Target: CheW-like domain-containing protein

Target sequence: MQLFCWFGPMVTDYFWVDLGLALTVAIPLVKTREVLSFPLSSLCLIPGVRPELLGVSNQRGNLLWVVDLPRLLSPTTAQPLNYRTLSNTKAVVLVGESAQAAAIAKEFKGIVSFSEAELTPINEPFLRWEGNRDGEAILILDVDPIFAWFQGSSSLKFP

Starting minibinder sequence: MDAFLEEARRIFREAYSGFKGLSDEELERITDDAVSALNELRIRAEESEDGERERDEFDGEGFRIIQRINELISKYQ

Here is the predicted structure of the unmutated complex.
């Protein structure tokens, strides 16, 4: 039995996003759902939660956690984004296996594509690879570990 | 005193008032359900702070609570 196989480089599309605080990342397109714009005054703050969880947003009837990815990705060197001075903010909805959350974004830079050959592995918990486009280094966000970290691996986890 | 609940109710009632076909009773019920879920998150967060305890357990519960409420809310759409 004979199969025709093509072995071309697999190319993946990414949303190229400026998160602020000198963090620019590429997010696999299949791990995003939509882009949002909303006033930060519409965010419901939950006292006592970790600082990376900014609050809960209501987007067209759906409640979403809103997260501060720069604080998660660079906790020791990131200067806090002053969310109080923003009258309106942008976010990209990240899709995990069983959860979604809105990540605050400063600017949406477009779509970029990379094959595996164009990516160099890096040893960071939430940034899996590095690519280059026109001399600019672009870090590839690994979405599933972020949700695993937020959701924990506690023995009291419900199905 | 209950500034959290007042703010949560303001935010969610405004958002849900745009749904078509909701009676006033349905609007109040969906708003009450959402605010109750947020209050549950607040109570659970306060319990976690007492022991400087497992943020991982709370964060996971927070995502599950939000998912549960979204499923309940979907019946009004």
């Amino acid at each position: 039995m004979q199969l025709f196989c093509w072995f071309g480089p697999m190319v993946t599309d990414y949303f190229w996003v400026d998160l602020g605080l000198a963090l620019t990342v590429a997010i696999p397109l299949v791990k995003t759902r939509e882009v949002l714009s909303f006033p930060l005054s519409s965010l419901c703050l939950i006292p006592g939660v970790r600082p990376e969880l900014l609050g809960v947003s209501n987007q067209r009837g759906n409640l979403l956690w809103v997260v501060d990815l720069p604080r998660l990705l660079s906790p020791t060197t990131a200067q806090p984004l002053n969310y109080r001075t923003l009258s309106n903010t942008k976010a990209v909805v990240l899709v995990g296996e069983s959860a979604q959350a809105a990540a605050i974004a400063k600017e949406f830079k477009g779509i970029v594509s990379f094959s595996e050959a164009e990516l160099t592995p890096i040893n960071e918990p939430f940034l899996r690879w590095e690519g280059n486009r026109d001399g600019e280094a672009i870090l590839i966000l690994d979405v599933d570990p972020i949700f695993a970290w937020f959701q924990g691996s506690s023995s009291l986890k419900f199905p | 005193m209950d500034a959290f609940l007042e703010e949560a109710r303001r935010i969610f009632r405004e958002a849900y008032s745009g749904f078509k076909g909701l009676s006033d009773e349905e609007l109040e019920r969906i708003t009450d359900d959402a605010v109750s879920a947020l209050n549950e998150l607040r109570i659970r967060a306060e319990e976690s702070e007492d022991g400087e305890r497992e943020r991982d357990e709370f964060d996971g519960e927070g995502f599950r609570i939000i998912q549960r409420i979204n499923e309940l809310i979907s019946k009004y759409q």

All structures and binding outcomes here were computed, and none came from experiment.

## Mutant 1

In our computational screen, Phe4Tyr/Phe12Ile was predicted to weaken binding relative to the start. In binder helix 1, Phe4 had rested on target Cys44, Ile46 and Pro47, and Phe12 on target Asn58 and Leu63. The mutant could not be placed reliably, and neither mutation could be blamed alone.

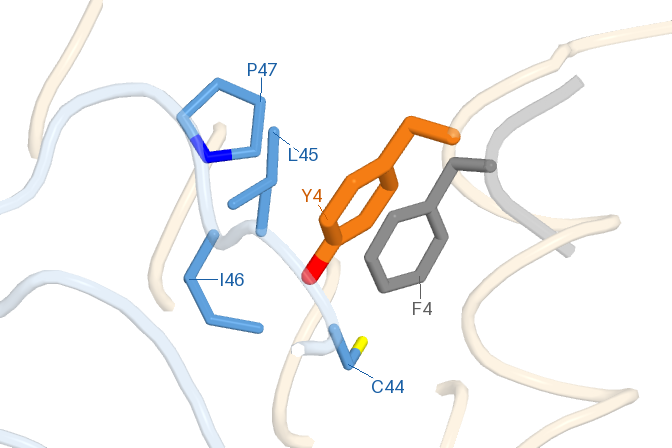
Phe4Tyr, with the old side chain gray, the new one orange, and target Cys44, Leu45, Ile46 and Pro47 blue. Dashes in these pictures mark polar contacts in a single prediction; the description keeps to bonds found in a majority of the models.

## Mutant 2

Gly62Ala came out as likely looser than the start in the prediction. Binder Gly62, in helix 3, had hydrogen-bonded through its backbone to target Trp65. With the mutant's pose uncertain, the contacts did not explain the cost of the added methyl group.

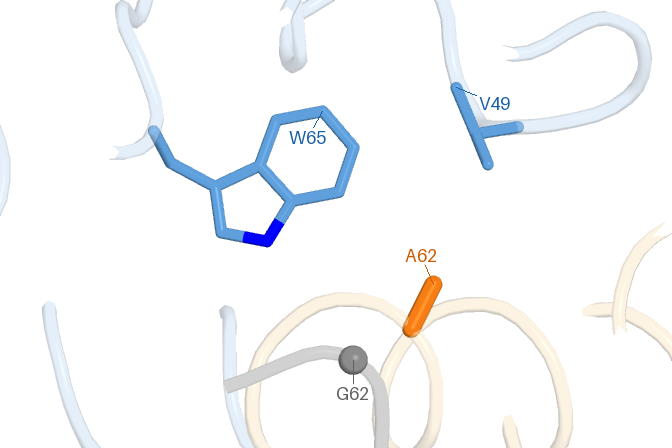
Gly62Ala beside target Val49 and Trp65.

## Mutant 3

When it came to Phe63Leu, predicted binding got far worse. This helix 3 ring had nestled among target Leu53, Trp65, Ala99, Phe147, Phe150 and Gln151. No dependable pose emerged, but leucine was probably too small for that aromatic-rich pocket.

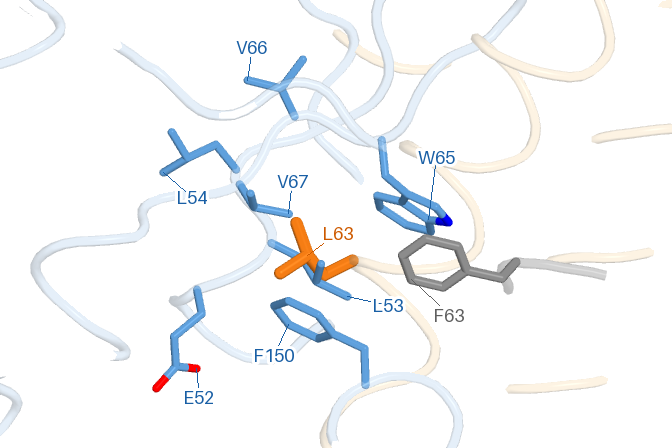
Phe63Leu laid onto the earlier design's pose, near target Leu53, Trp65, Val67 and Phe150.

## Mutant 4

For the Ala45Ser mutant, modelled binding was much worse. Binder Ala45, in helix 2, had lain against target Gly48. A hydroxyl may have been costly to bury at such a close approach, although the pose was too uncertain to confirm this.

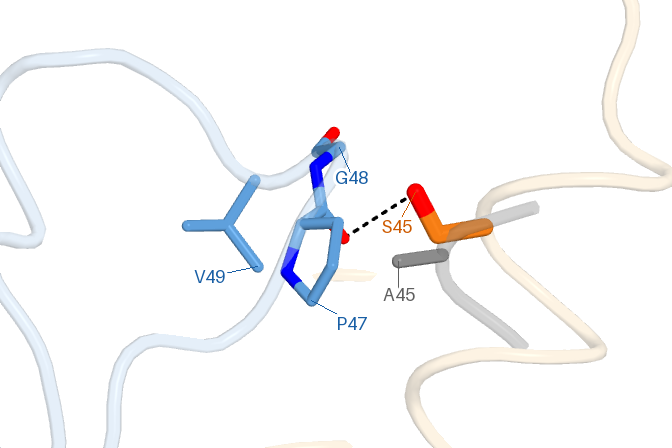
Ala45Ser facing target Pro47, Gly48 and Val49.

## Mutant 5

Asp56Pro: a far worse predicted binder. Binder Asp56 had only grazed target Arg50 and Trp149, and the mutant had no trustworthy pose. Proline lacks the amide hydrogen that helices rely on, so it probably disturbed helix 3.

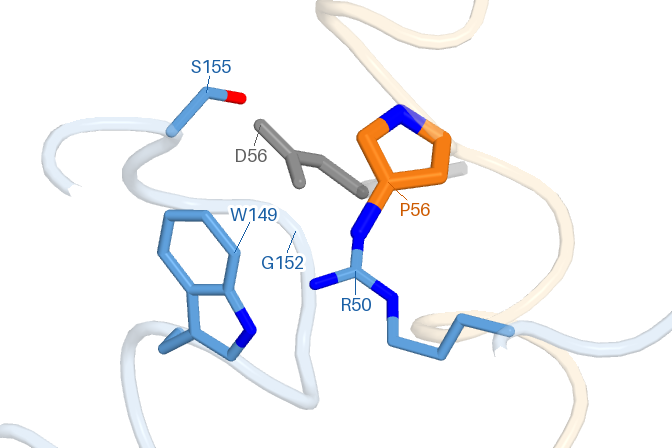
Asp56Pro near target Arg50, Trp149, Gly152 and Ser155.

## Mutant 6

On this prediction, Phe63Met made binding much weaker. A flexible chain replaced the ring that had met target Trp65, Phe147 and Phe150, and the binder's placement became unclear. As with leucine, hydrophobicity alone seemed insufficient. The start remained the best design so far.

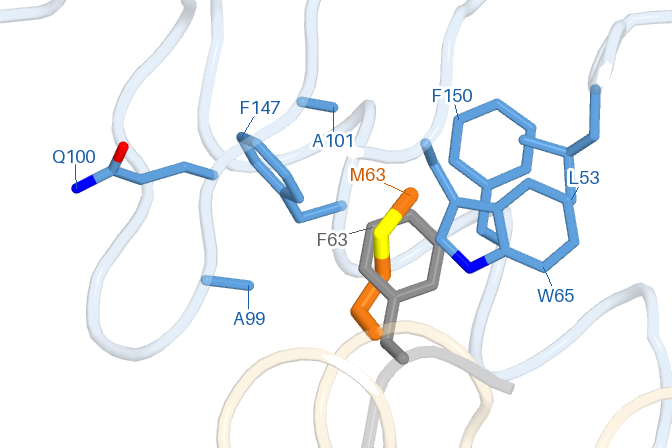
Phe63Met among target Leu53, Trp65, Phe147 and Phe150.

## Mutant 7

In the screen, Ala15Val/Phe19Ala was predicted to weaken binding greatly. Binder Ala15, in helix 1, had touched target Asn58, while Phe19, in the following loop, had covered target Arg60 and Gly61. Crowding by valine or loss of the ring could have been responsible, but there was no reliable pose to examine.

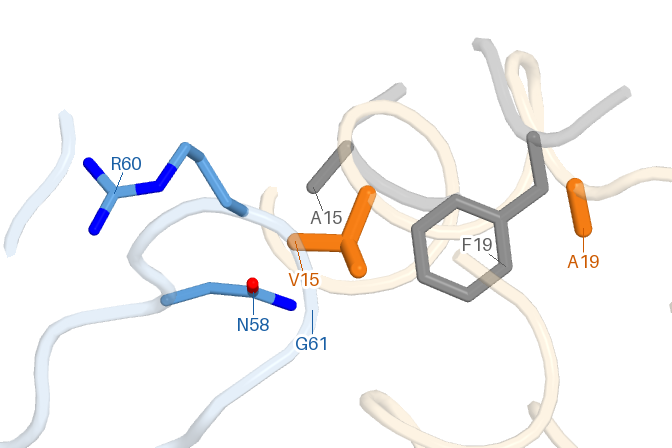
Ala15Val/Phe19Ala laid onto the earlier design's pose, with target Asn58, Arg60 and Gly61.

## Mutant 8

Ile11Phe was computed as likely tighter than the start. In helix 1, isoleucine had touched target Ser42 and Cys44. Phenylalanine kept Cys44 and reached the target's strand residues Val56, Ser57, Asn58 and Leu63, apparently filling unused space. Binder Asn70 gained a hydrogen bond to target Asn62, while binder Phe4, Phe19 and Leu38 lost some packing. Ile11Phe was carried forward.

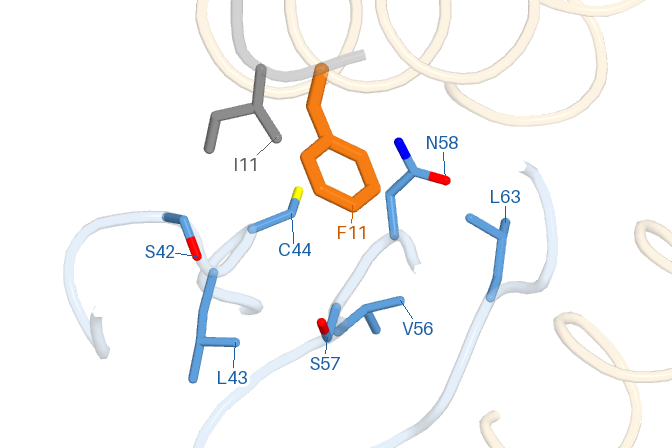
Ile11Phe with target Ser42, Cys44, Val56, Ser57, Asn58 and Leu63.

## Mutant 9

With Phe4Lys/Arg42Ala, predicted binding got worse than for the best design so far. Both new binder residues still touched target Pro47, but Lys4 lost the ring's contact with target Ile46. That missing hydrophobic cover may have mattered, though the helix 2 mutation Arg42Ala could also have contributed.

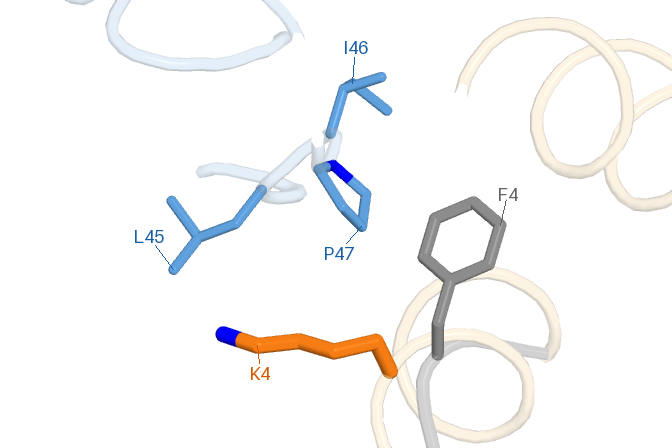
Phe4Lys beside target Leu45, Ile46 and Pro47.

## Mutant 10

For the Phe11Tyr mutant, computed binding was far worse. Tyrosine hydrogen-bonded to the backbone of target Val56 and Asn58 but no longer packed against target Val56 and Leu63. The polar bonds apparently failed to repay the lost packing and the cost of taking a hydroxyl out of water. Binder Phe11 stayed.

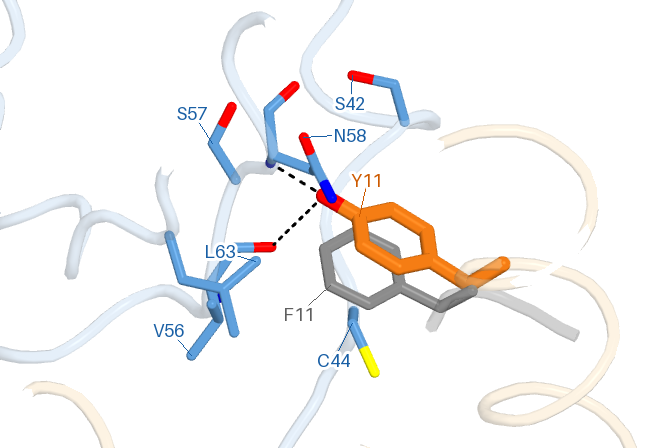
Phe11Tyr with target Cys44, Val56, Asn58 and Leu63.

## Mutant 11

Tyr16Phe/Gly62Ala: a better binder in the model. In helix 1, Tyr16 had only brushed target Gly61 and Leu63, whereas Phe16 settled against Leu63. Binder Ala62 kept the backbone hydrogen bond to target Trp65. Binder Gln77 gained one to the backbone of target Gly61, and binder Asn70 lost its bond to target Asn62.

Gly62Ala alone had ranked below the start, so either Phe16 supplied the gain or alanine suited the changed background. Both mutations were kept.

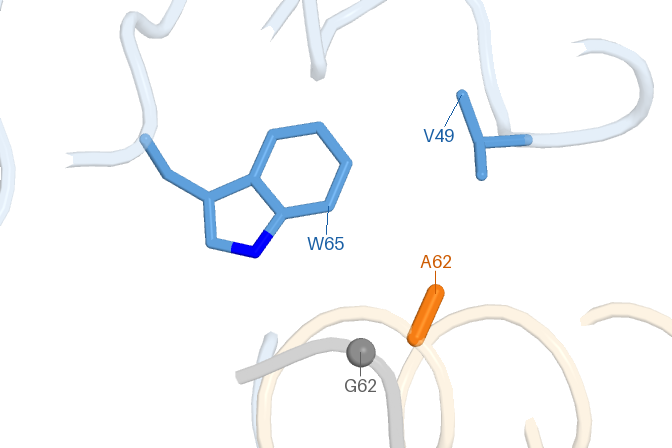
Gly62Ala next to target Val49 and Trp65.

## Mutant 12

On this prediction, Ile73Leu made binding about the same as for the best design so far. Binder Ile73, in helix 3, had scarcely reached target Gly61, and leucine made no lasting contact. The position seemed peripheral, and the mutation was not kept.

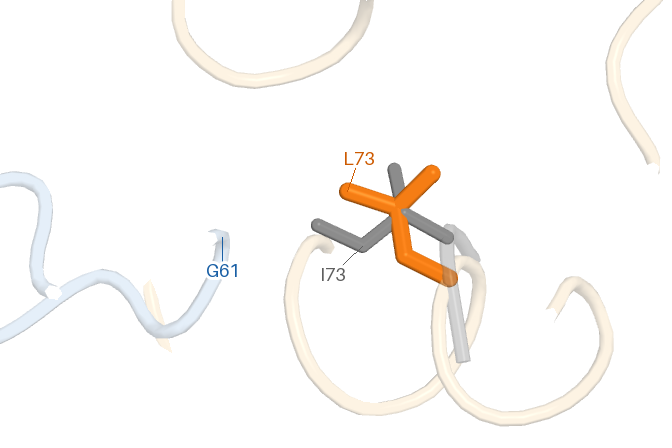
Ile73Leu near target Gly61.

## Mutant 13

In our screen, Asp56Arg was predicted to leave binding essentially unchanged. Binder Asp56 had by then formed a salt bridge with target Arg50, whereas arginine only skimmed target Arg50, Gly152 and Ser154. Tolerance of the charge reversal suggested that the bridge contributed little. Aspartate stayed.

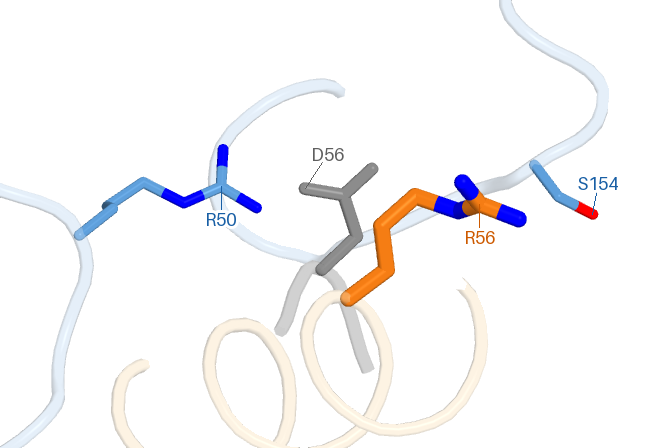
Asp56Arg near target Arg50 and Ser154.

## Mutant 14

Ala15Tyr/Phe63Leu was modelled as likely far looser than the best design so far. It put a bulky ring where binder Ala15 had met target Asn58, and removed the ring lodged among target Trp65, Phe147 and Phe150. No clear pose resulted. The outcome matched Phe63Leu alone, leaving the effect of Ala15Tyr unresolved.

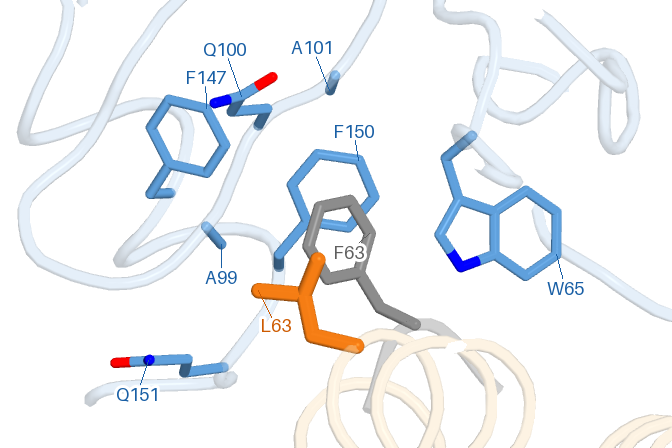
Phe63Leu among target Trp65, Ala101, Phe147, Phe150 and Gln151.

## Mutant 15

When it came to Asp59Phe, predicted binding got better. In helix 3, Asp59 had touched target Val49 and held target Arg50 through a salt bridge and a hydrogen bond to its backbone. Phenylalanine instead lay against target Arg50, Glu52, Leu53, Leu72 and Trp149.

The pose shifted, adding contacts from binder Leu41 to target Trp65 and from binder Arg42 to target Ile46 and Pro47. Binder Phe16 left target Leu63, and binder Asp56 lost its salt bridge. Burying nonpolar surface seemingly outweighed these losses, and Asp59Phe was carried forward.

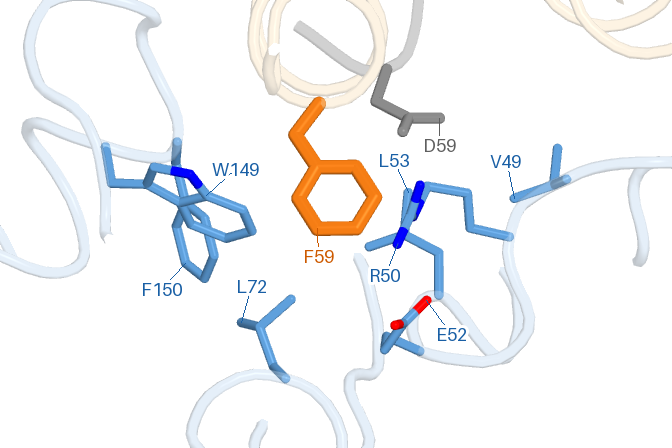
Asp59Phe with target Arg50, Glu52, Leu53, Leu72 and Trp149.

## Mutant 16

For the Phe58Leu/Phe59Ile mutant, modelled binding was better than for the best design so far. In helix 3, Leu58 kept target Arg50 but let go of Val49, and Ile59 traded the ring's broad contacts for target Leu72 and Phe150. Binder Arg55 gained a salt bridge with target Glu52 and a hydrogen bond to the backbone of target Arg71. The smaller side chains may have seated the helix better, though neither was tested alone. Both were kept.

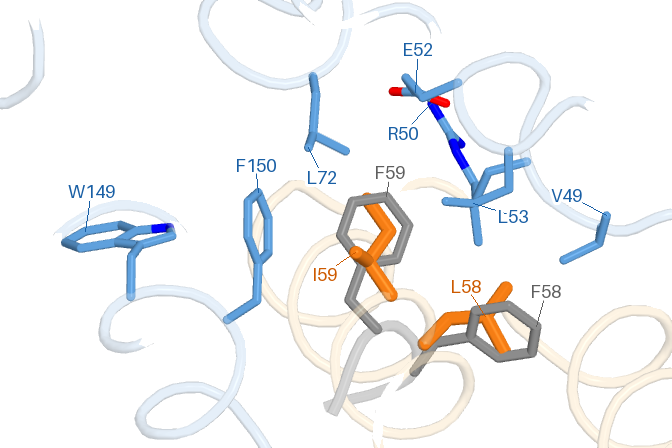
Phe58Leu/Phe59Ile with target Val49, Arg50, Glu52, Leu72 and Phe150.

## What the predictions favored

The best design overall, Ile11Phe/Tyr16Phe/Phe58Leu/Asp59Ile/Gly62Ala, was predicted to bind far better than the start and had a confidently modelled interface.

Final sequence: MDAFLEEARRFFREAFSGFKGLSDEELERITDDAVSALNELRIRAEESEDGERERDELIGEAFRIIQRINELISKYQ

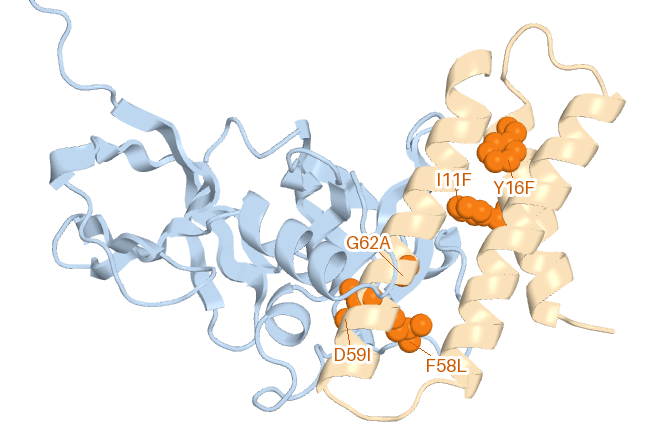
The final complex, with the target pale blue, the binder pale orange and side chains that differ from the start as orange spheres.

The predictions favored a largely hydrophobic binder face with two key phenylalanines: Phe63 against target Trp65, Phe147 and Phe150, and Phe11 against target Cys44, Val56 and Leu63. Binder position 59 did better with a nonpolar side chain reaching target Leu72 than with aspartate, and best as isoleucine paired with Leu58. In support, binder Phe4 covered target Ile46 and Pro47, binder Leu41 and Ile66 met target Trp65, and binder Ala62, Asn70 and Arg55 supplied polar links.

The predictions disfavored leucine or methionine at binder position 63, an added hydroxyl at 11 or 45, and proline at 56. Replacements of binder Phe4, Phe12, Ala15, Phe19 and Arg42 also fared badly, but were tested only in pairs, so the case for keeping each was less certain.